Side-chain replacements in a minibinder against an Enterococcaceae acetyltransferase

The target is [ribosomal protein bS18]-alanine N-acetyltransferase from Enterococcaceae. The site consists mainly of helices and neighboring loops, with aromatic, aliphatic, polar and charged side chains.

Target sequence: MFKESDIRFESAKVTDIYLLQETLKKVYGKSPWSYTIFWSEIIRKNVSVYLKTYYEESYIGFIGLRINGTDAHITSVAVLPRFQNLGAGWWMLKEAERVARSQELLTMSLEVKVSNKGAIHLYKKFGFYINGIKKAYYKENKEDAIDMTYVLEED

Starting minibinder, 93 residues: ENYEVITDEVEVTQEDFDVLMKKLKEDIENGDILEYTELDNPEEDDEEDVIGQFKVVMIKPSDDGSEIDKVELTGFYKKDGRIFIRIDTFKPQ

Modelled complex:
């Protein structure tokens, strides 16, 4: 299992877009976003945060989030297949939380396929609660999505 | 017909702009860009120091199977060499 000290994060630049597209192809079978769409997300640094994730010097995946008002909406959590199930997702969520708190946001949110039991388990363990269910949310197979929220406590 | 529009505008470096323009043609050929238009004369409400602009219209297909957003990029070339990109995201309500 990865320890916190094993994991390093680096902000993605527009020169990283092919890497992000390739990551999504390996994790999900295809990349849904064109270069130009990824570019439009990454260039908006005040409302988009995309973090490349490394174990030692190896790239292992990325996490992306979009800031909507006081909410950090997680758009992507992608770990390359050979590095899956080693705890990277936990540390990627912790870094997203750190970023969200540094910007004084109040919540983190996401959608997850009802069939993705591993991700649901991770999110619940992290502190996300089920906010609702979006019926037939995913057009490809009409699968339901679970809408999850994590409230950021003030100290 | 009813859309929530989220607008952002950013100044971009020549380097980032050059990368975008190089890839724009690939995205057009792949069908990811619906419309690309160059304008020699900016529309009436544009600043007078704008010497050119372009508009890109694309659909943002969602990995999560959610709604399809329309995204418009509008690029503005200034006389002083600065480059701005306006990004309008149209979310159906």
């Amino acid at each position: 299992m990865f320890k916190e000290s094993d994991i390093r994060f680096e902000s993605a630049k527009v020169t990283d877009i092919y890497l992000l597209q390739e990551t999504l192809k390996k994790v999900y079978g295809k990349s849904p976003w064109s270069y130009t769409i990824f570019w439009s997300e990454i260039i908006r640094k005040n409302v988009s945060v995309y973090l490349k994730t490394y174990y030692e010097e190896s790239y292992i995946g990325f996490i992306g989030l979009r800031i909507n008002g006081t909410d950090a909406h997680i758009t992507s959590v992608a770990v390359l297949p050979r590095f899956q199930n080693l705890g990277a997702g936990w540390w990627m969520l912790k870094e997203a939380e750190r970023v969200a708190r540094s910007q004084e946001l109040l919540t983190m949110s996401l959608e997850v396929k009802v069939s993705n039991k591993g991700a649901i388990h991770l999110y619940k363990k992290f502190g996300f609660y089920i906010n609702g269910i979006k019926k037939a949310y995913y057009k490809e197979n009409k699968e339901d999505a679970i809408d999850m929220t994590y409230v950021l406590e003030e100290d | 017909e009813n859309y929530e529009v989220i607008t952002d505008e950013v100044e971009v470096t020549q380097e980032d702009f050059d990368v975008l323009m190089k890839k724009l043609k690939e995205d057009i050929e792949n069908g990811d860009i619906l419309e690309y238009t160059e304008l020699d004369n900016p529309e009436e409400d544009d600043e007078e120091d704008v010497i050119g602009q372009f508009k890109v219209v694309m659909i943002k297909p969602s990995d999560d199977g959610s709604e399809i957003d329309k995204v418009e990029l509008t690029g503005f070339y200034k006389k002083d060499g600065r480059i701005f990109i306006r990004i309008d995201t149209f979310k159906p309500q």

The structures and binding effects described here may be plausible, but all are computed rather than measured. Each design is made from and compared with the current lead, initially the starting minibinder.

Problem: What does Asp27Val, in the binder's first helix, do?

Solution: It is expected to reduce affinity greatly. Asp27 hydrogen-bonds to the backbone and side chain of target Thr36, which valine's side chain cannot do. The variant cannot be placed reliably, suggesting that these bonds anchor the helix.

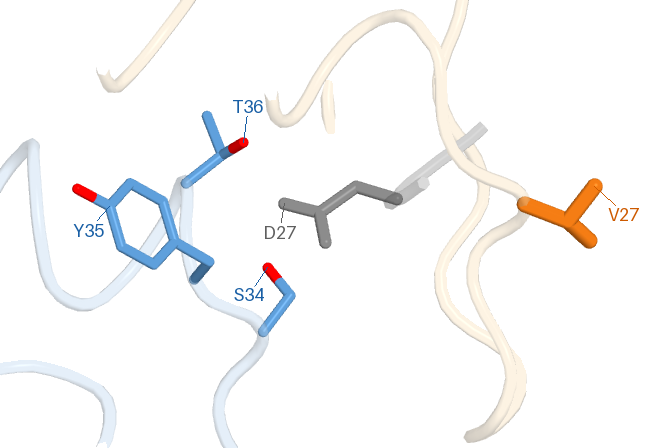
Asp27Val overlaid on the earlier pose beside target Ser34, Tyr35 and Thr36, with the old side chain gray, the new orange and target residues blue. Here and below, any dashes link polar atoms that lie close in one sampled model; a bond that most other predictions lack is treated as absent in the text.

Problem: How does the binder fare with Glu26Ile in the first helix and Ile87Phe in the fifth strand?

Solution: The pair is expected to reduce affinity. Position 26 loses its marginal contact with target Tyr18. Phe87 keeps target Ser40 and Arg44 and adds Ile43, but binder Ile85 leaves target Trp39. The ring may crowd its neighbor, though either replacement could be responsible.

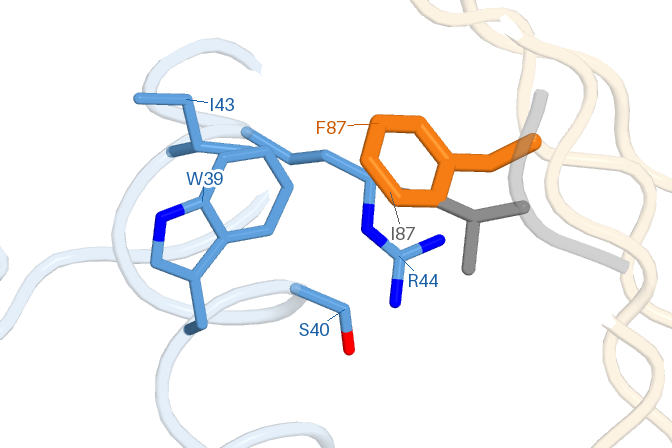
Ile87Phe with target Trp39, Ser40, Ile43 and Arg44.

Problem: What follows from Asp32Thr in a binder loop and Pro61Met in the third strand?

Solution: Predicted affinity holds about steady. Position 32 gives up target Ser34, while Met61 adds packing against target Pro32. The hydrogen bond to target Trp33 survives, presumably because it uses the binder's backbone.

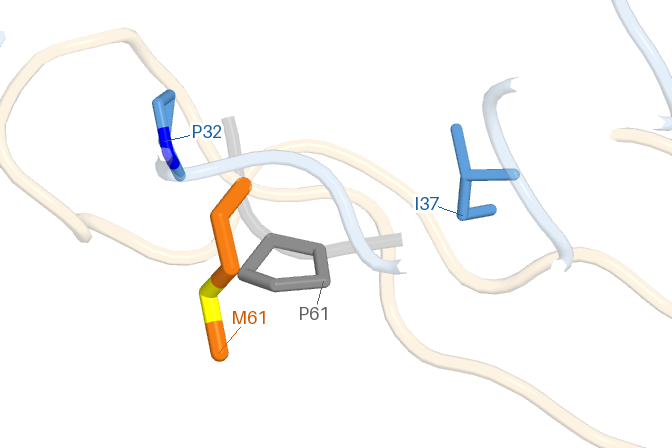
Pro61Met with target Pro32 and Ile37.

Problem: What is the effect of Asp8Glu in the binder's first strand?

Solution: It is expected to enhance affinity, and this design becomes the current lead. The longer acid keeps the salt bridge to target Arg44 but loses that to Arg66. Binder Leu20 and Leu73 gain target Thr36 and Ser40, respectively, while other packing is lost. These mixed changes do not clearly explain the gain.

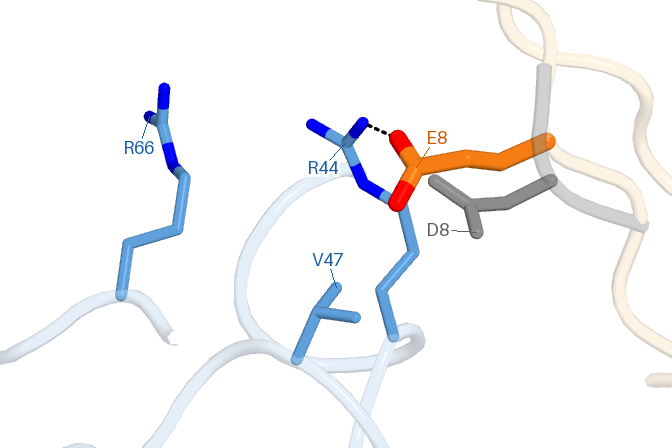
Asp8Glu with target Arg44, Val47 and Arg66.

Problem: How do Phe17Ile in the binder's first helix and Met58Phe in its third strand perform?

Solution: Together they are expected to enhance affinity, and both join Glu8 in the current lead. Ile17 rests against target Trp39, which Phe17 only grazes. Phe58 retains target Thr36 and Ile37 and reaches Ser40, while binder Leu73 gains target Trp39. A closer hydrophobic fit is plausible, but neither replacement can be credited alone.

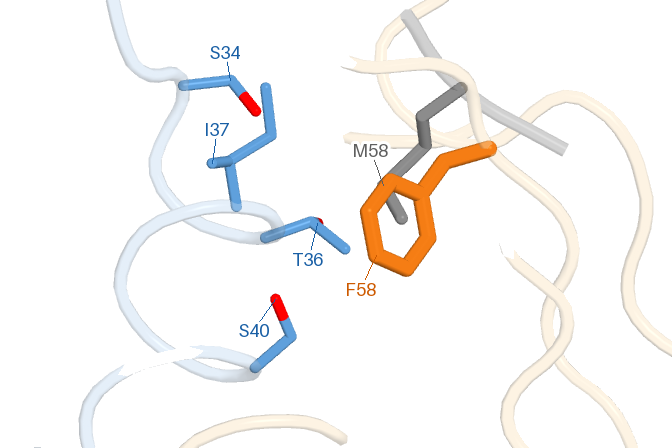
Met58Phe with target Ser34, Thr36, Ile37 and Ser40.

Problem: What happens with Leu20Ile in the binder's first helix and Pro61Ala in its third strand?

Solution: This design is expected to reduce affinity sharply. Ile20 keeps target Trp39 and adds Tyr35, while position 61 loses a faint contact with target Ile37. The binder shifts, and its Asp27 loses a hydrogen bond to target Thr36. Branching near the helix backbone, losing proline's rigidity, or both may disturb the fit.

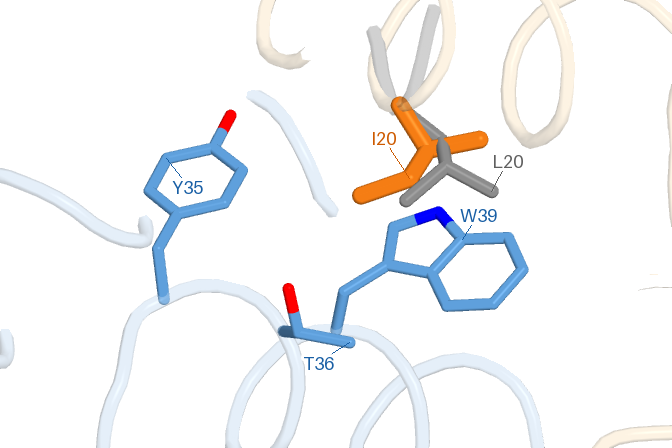
Leu20Ile with target Tyr35, Thr36 and Trp39.

Problem: How does Lys23Ile, in the binder's first helix, compare?

Solution: Isoleucine is expected to enhance affinity and is carried into the current lead. Where lysine meets only target Tyr35, it lies against Tyr18, Tyr35 and Trp39. Binder Glu26 also gains both tyrosines, hydrogen-bonding to Tyr18. This aromatic patch probably suits a compact nonpolar side chain better than a flexible, charged one.

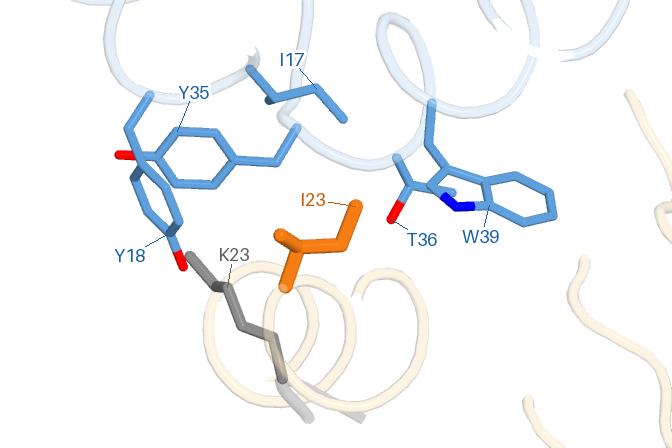
Lys23Ile with target Ile17, Tyr18, Tyr35, Thr36 and Trp39.

Problem: What comes of Val10Ala in the binder's first strand with Glu26Asp in its first helix?

Solution: Little change in affinity is expected. Ala10 still reaches target Ile43. Asp26 stops packing against target Tyr18 but keeps the hydrogen bond to it and the contact with Tyr35, so the shorter side chains apparently suffice.

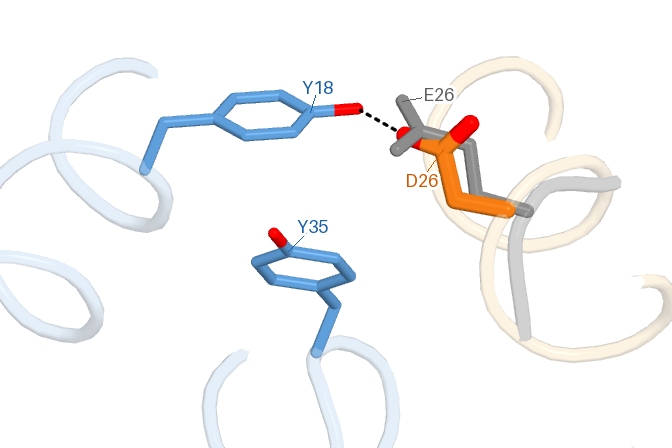
Glu26Asp with target Tyr18 and Tyr35.

Problem: What does Asp64Ser do in a binder loop?

Solution: It leaves predicted affinity about the same. Aspartate only brushes target Lys134 and Tyr137, and serine brushes Lys134, so there seems to be little interaction to lose.

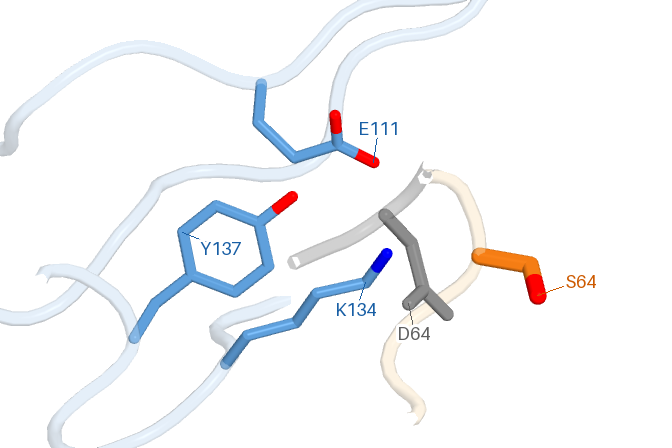
Asp64Ser with target Glu111, Lys134 and Tyr137.

Problem: What happens when Glu8Asp restores the starting residue in the binder's first strand?

Solution: Affinity is expected to stay similar, and the current lead keeps Glu8. Both acids form a salt bridge with target Arg44. Glutamate's earlier advantage may therefore depend on the surrounding sequence.

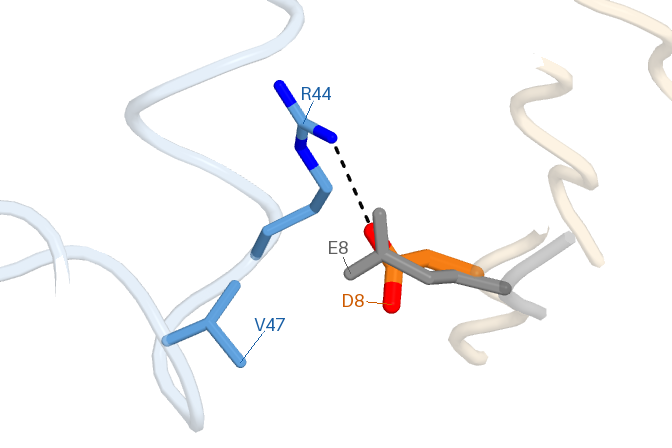
Glu8Asp with target Arg44 and Val47.

Problem: How does the charge reversal Lys22Glu, in the binder's first helix, fare?

Solution: No clear change in affinity is predicted. Lysine's packing against target Tyr18 dwindles to a glancing contact with glutamate, and binder Glu26 also loses its hold on that tyrosine. These contacts appear dispensable.

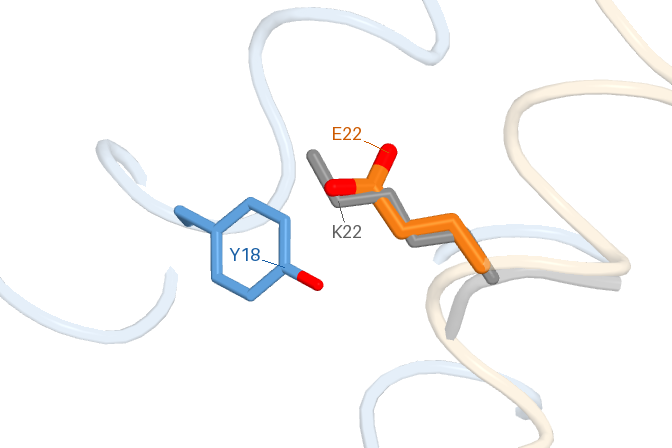
Lys22Glu with target Tyr18.

Problem: What is the effect of Ile23Val in the binder's first helix?

Solution: It is expected to preserve affinity. The smaller valine keeps target Tyr18 and Tyr35 but misses Trp39. Binder Val19 picks up that tryptophan, perhaps compensating.

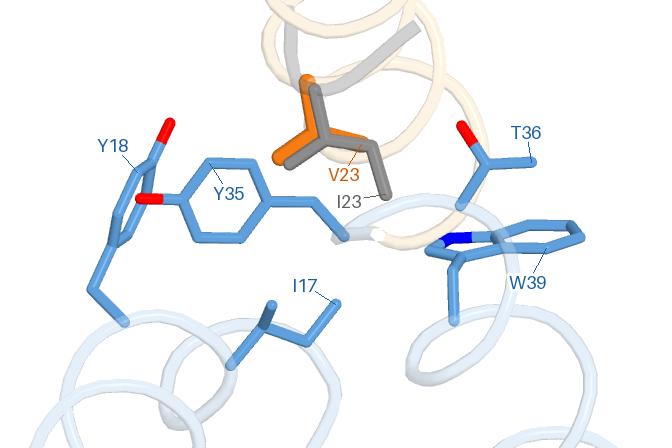
Ile23Val with target Ile17, Tyr18, Tyr35, Thr36 and Trp39.

Problem: What follows from Glu8Tyr in the binder's first strand plus Asp64Val in a loop?

Solution: The combination is expected to reduce affinity. Tyr8 lies against target Arg44 and Val47 but cannot form the salt bridge. Val64 leaves the vicinity of target Lys134 for Pro32 and a backbone hydrogen bond to Trp33. The binder moves, and its Phe58 loses target Thr36 and Ile37. Lost charge pairing and lost packing could both contribute.

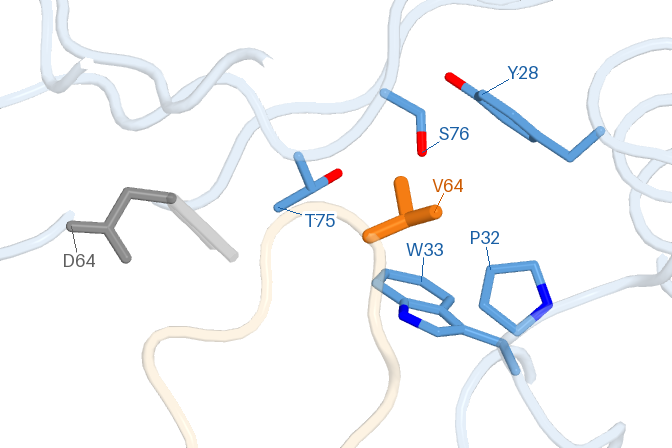
Asp64Val near target Tyr28, Pro32 and Trp33, with the old binder overlaid on the new pose.

Problem: How does Ile23Val perform alongside Asp63Glu in a binder loop?

Solution: Expected affinity is roughly unchanged. Val23 again cedes target Trp39 to binder Val19. Position 63 trades a salt bridge with target Arg66 for packing against Trp33 and Thr75, apparently an even exchange.

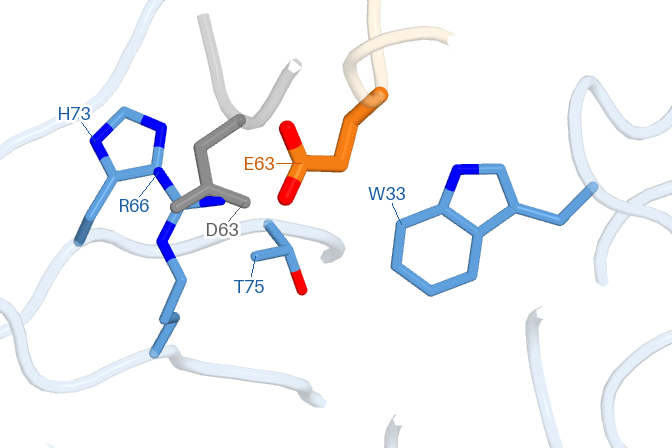
Asp63Glu near target Trp33, Arg66, His73 and Thr75, with the old binder overlaid on the new pose.

Problem: What do Ile59Asn and Leu73Ala do in the binder's third and fourth strands?

Solution: They are expected to leave affinity much as it is. Either residue at 59 only skims target Ile37. Ala73 loses leucine's packing against target Trp39 and Ser40, and the contacts do not explain why this is tolerated.

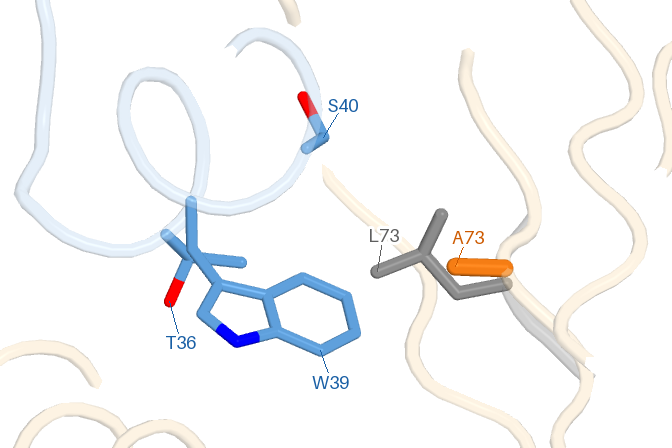
Leu73Ala with target Thr36, Trp39 and Ser40.

Problem: What comes of reversing a binder loop charge with Asp64Lys?

Solution: Predicted affinity stays about level. Lysine, like aspartate, hardly meets target Lys134, and binder Pro61 gains target Trp33. Together with the serine design, this suggests that charge at 64 matters little.

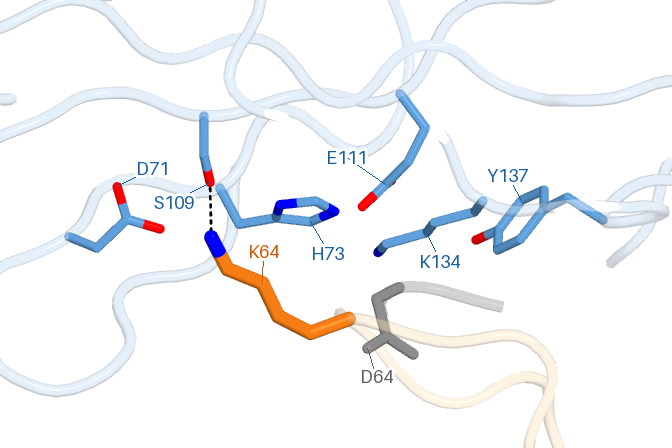
Asp64Lys near target Glu111, Lys134 and Tyr137.

The best design overall carries Asp8Glu, Phe17Ile, Lys23Ile and Met58Phe. Together they are expected to enhance affinity greatly over the start, and the interface is modelled with confidence.

Final sequence: ENYEVITEEVEVTQEDIDVLMKILKEDIENGDILEYTELDNPEEDDEEDVIGQFKVVFIKPSDDGSEIDKVELTGFYKKDGRIFIRIDTFKPQ

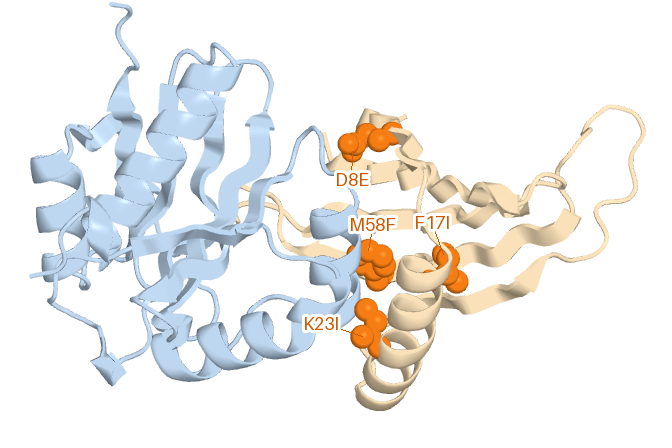
The final complex, with the target pale blue, the binder pale orange and side chains that differ from the start as orange spheres.

The predictions favor a binder helix that pairs polar anchoring with nonpolar packing: Asp27 to hydrogen-bond with target Tyr35 and Thr36, isoleucine or valine at 23 against target Tyr18 and Tyr35, and Leu20 against target Trp39. From the binder's strands, they favor an acid at 8 for target Arg44 and Phe58 over target Thr36 and Ile37, the latter introduced together with binder Ile17. Binder positions 22 and 64 tolerate charge reversal.

The predictions argue against valine at binder position 27 and lysine at 23. They also disfavor Leu20Ile with Pro61Ala, Glu26Ile with Ile87Phe, and Glu8Tyr with Asp64Val, pairs that each add contacts while disturbing existing ones.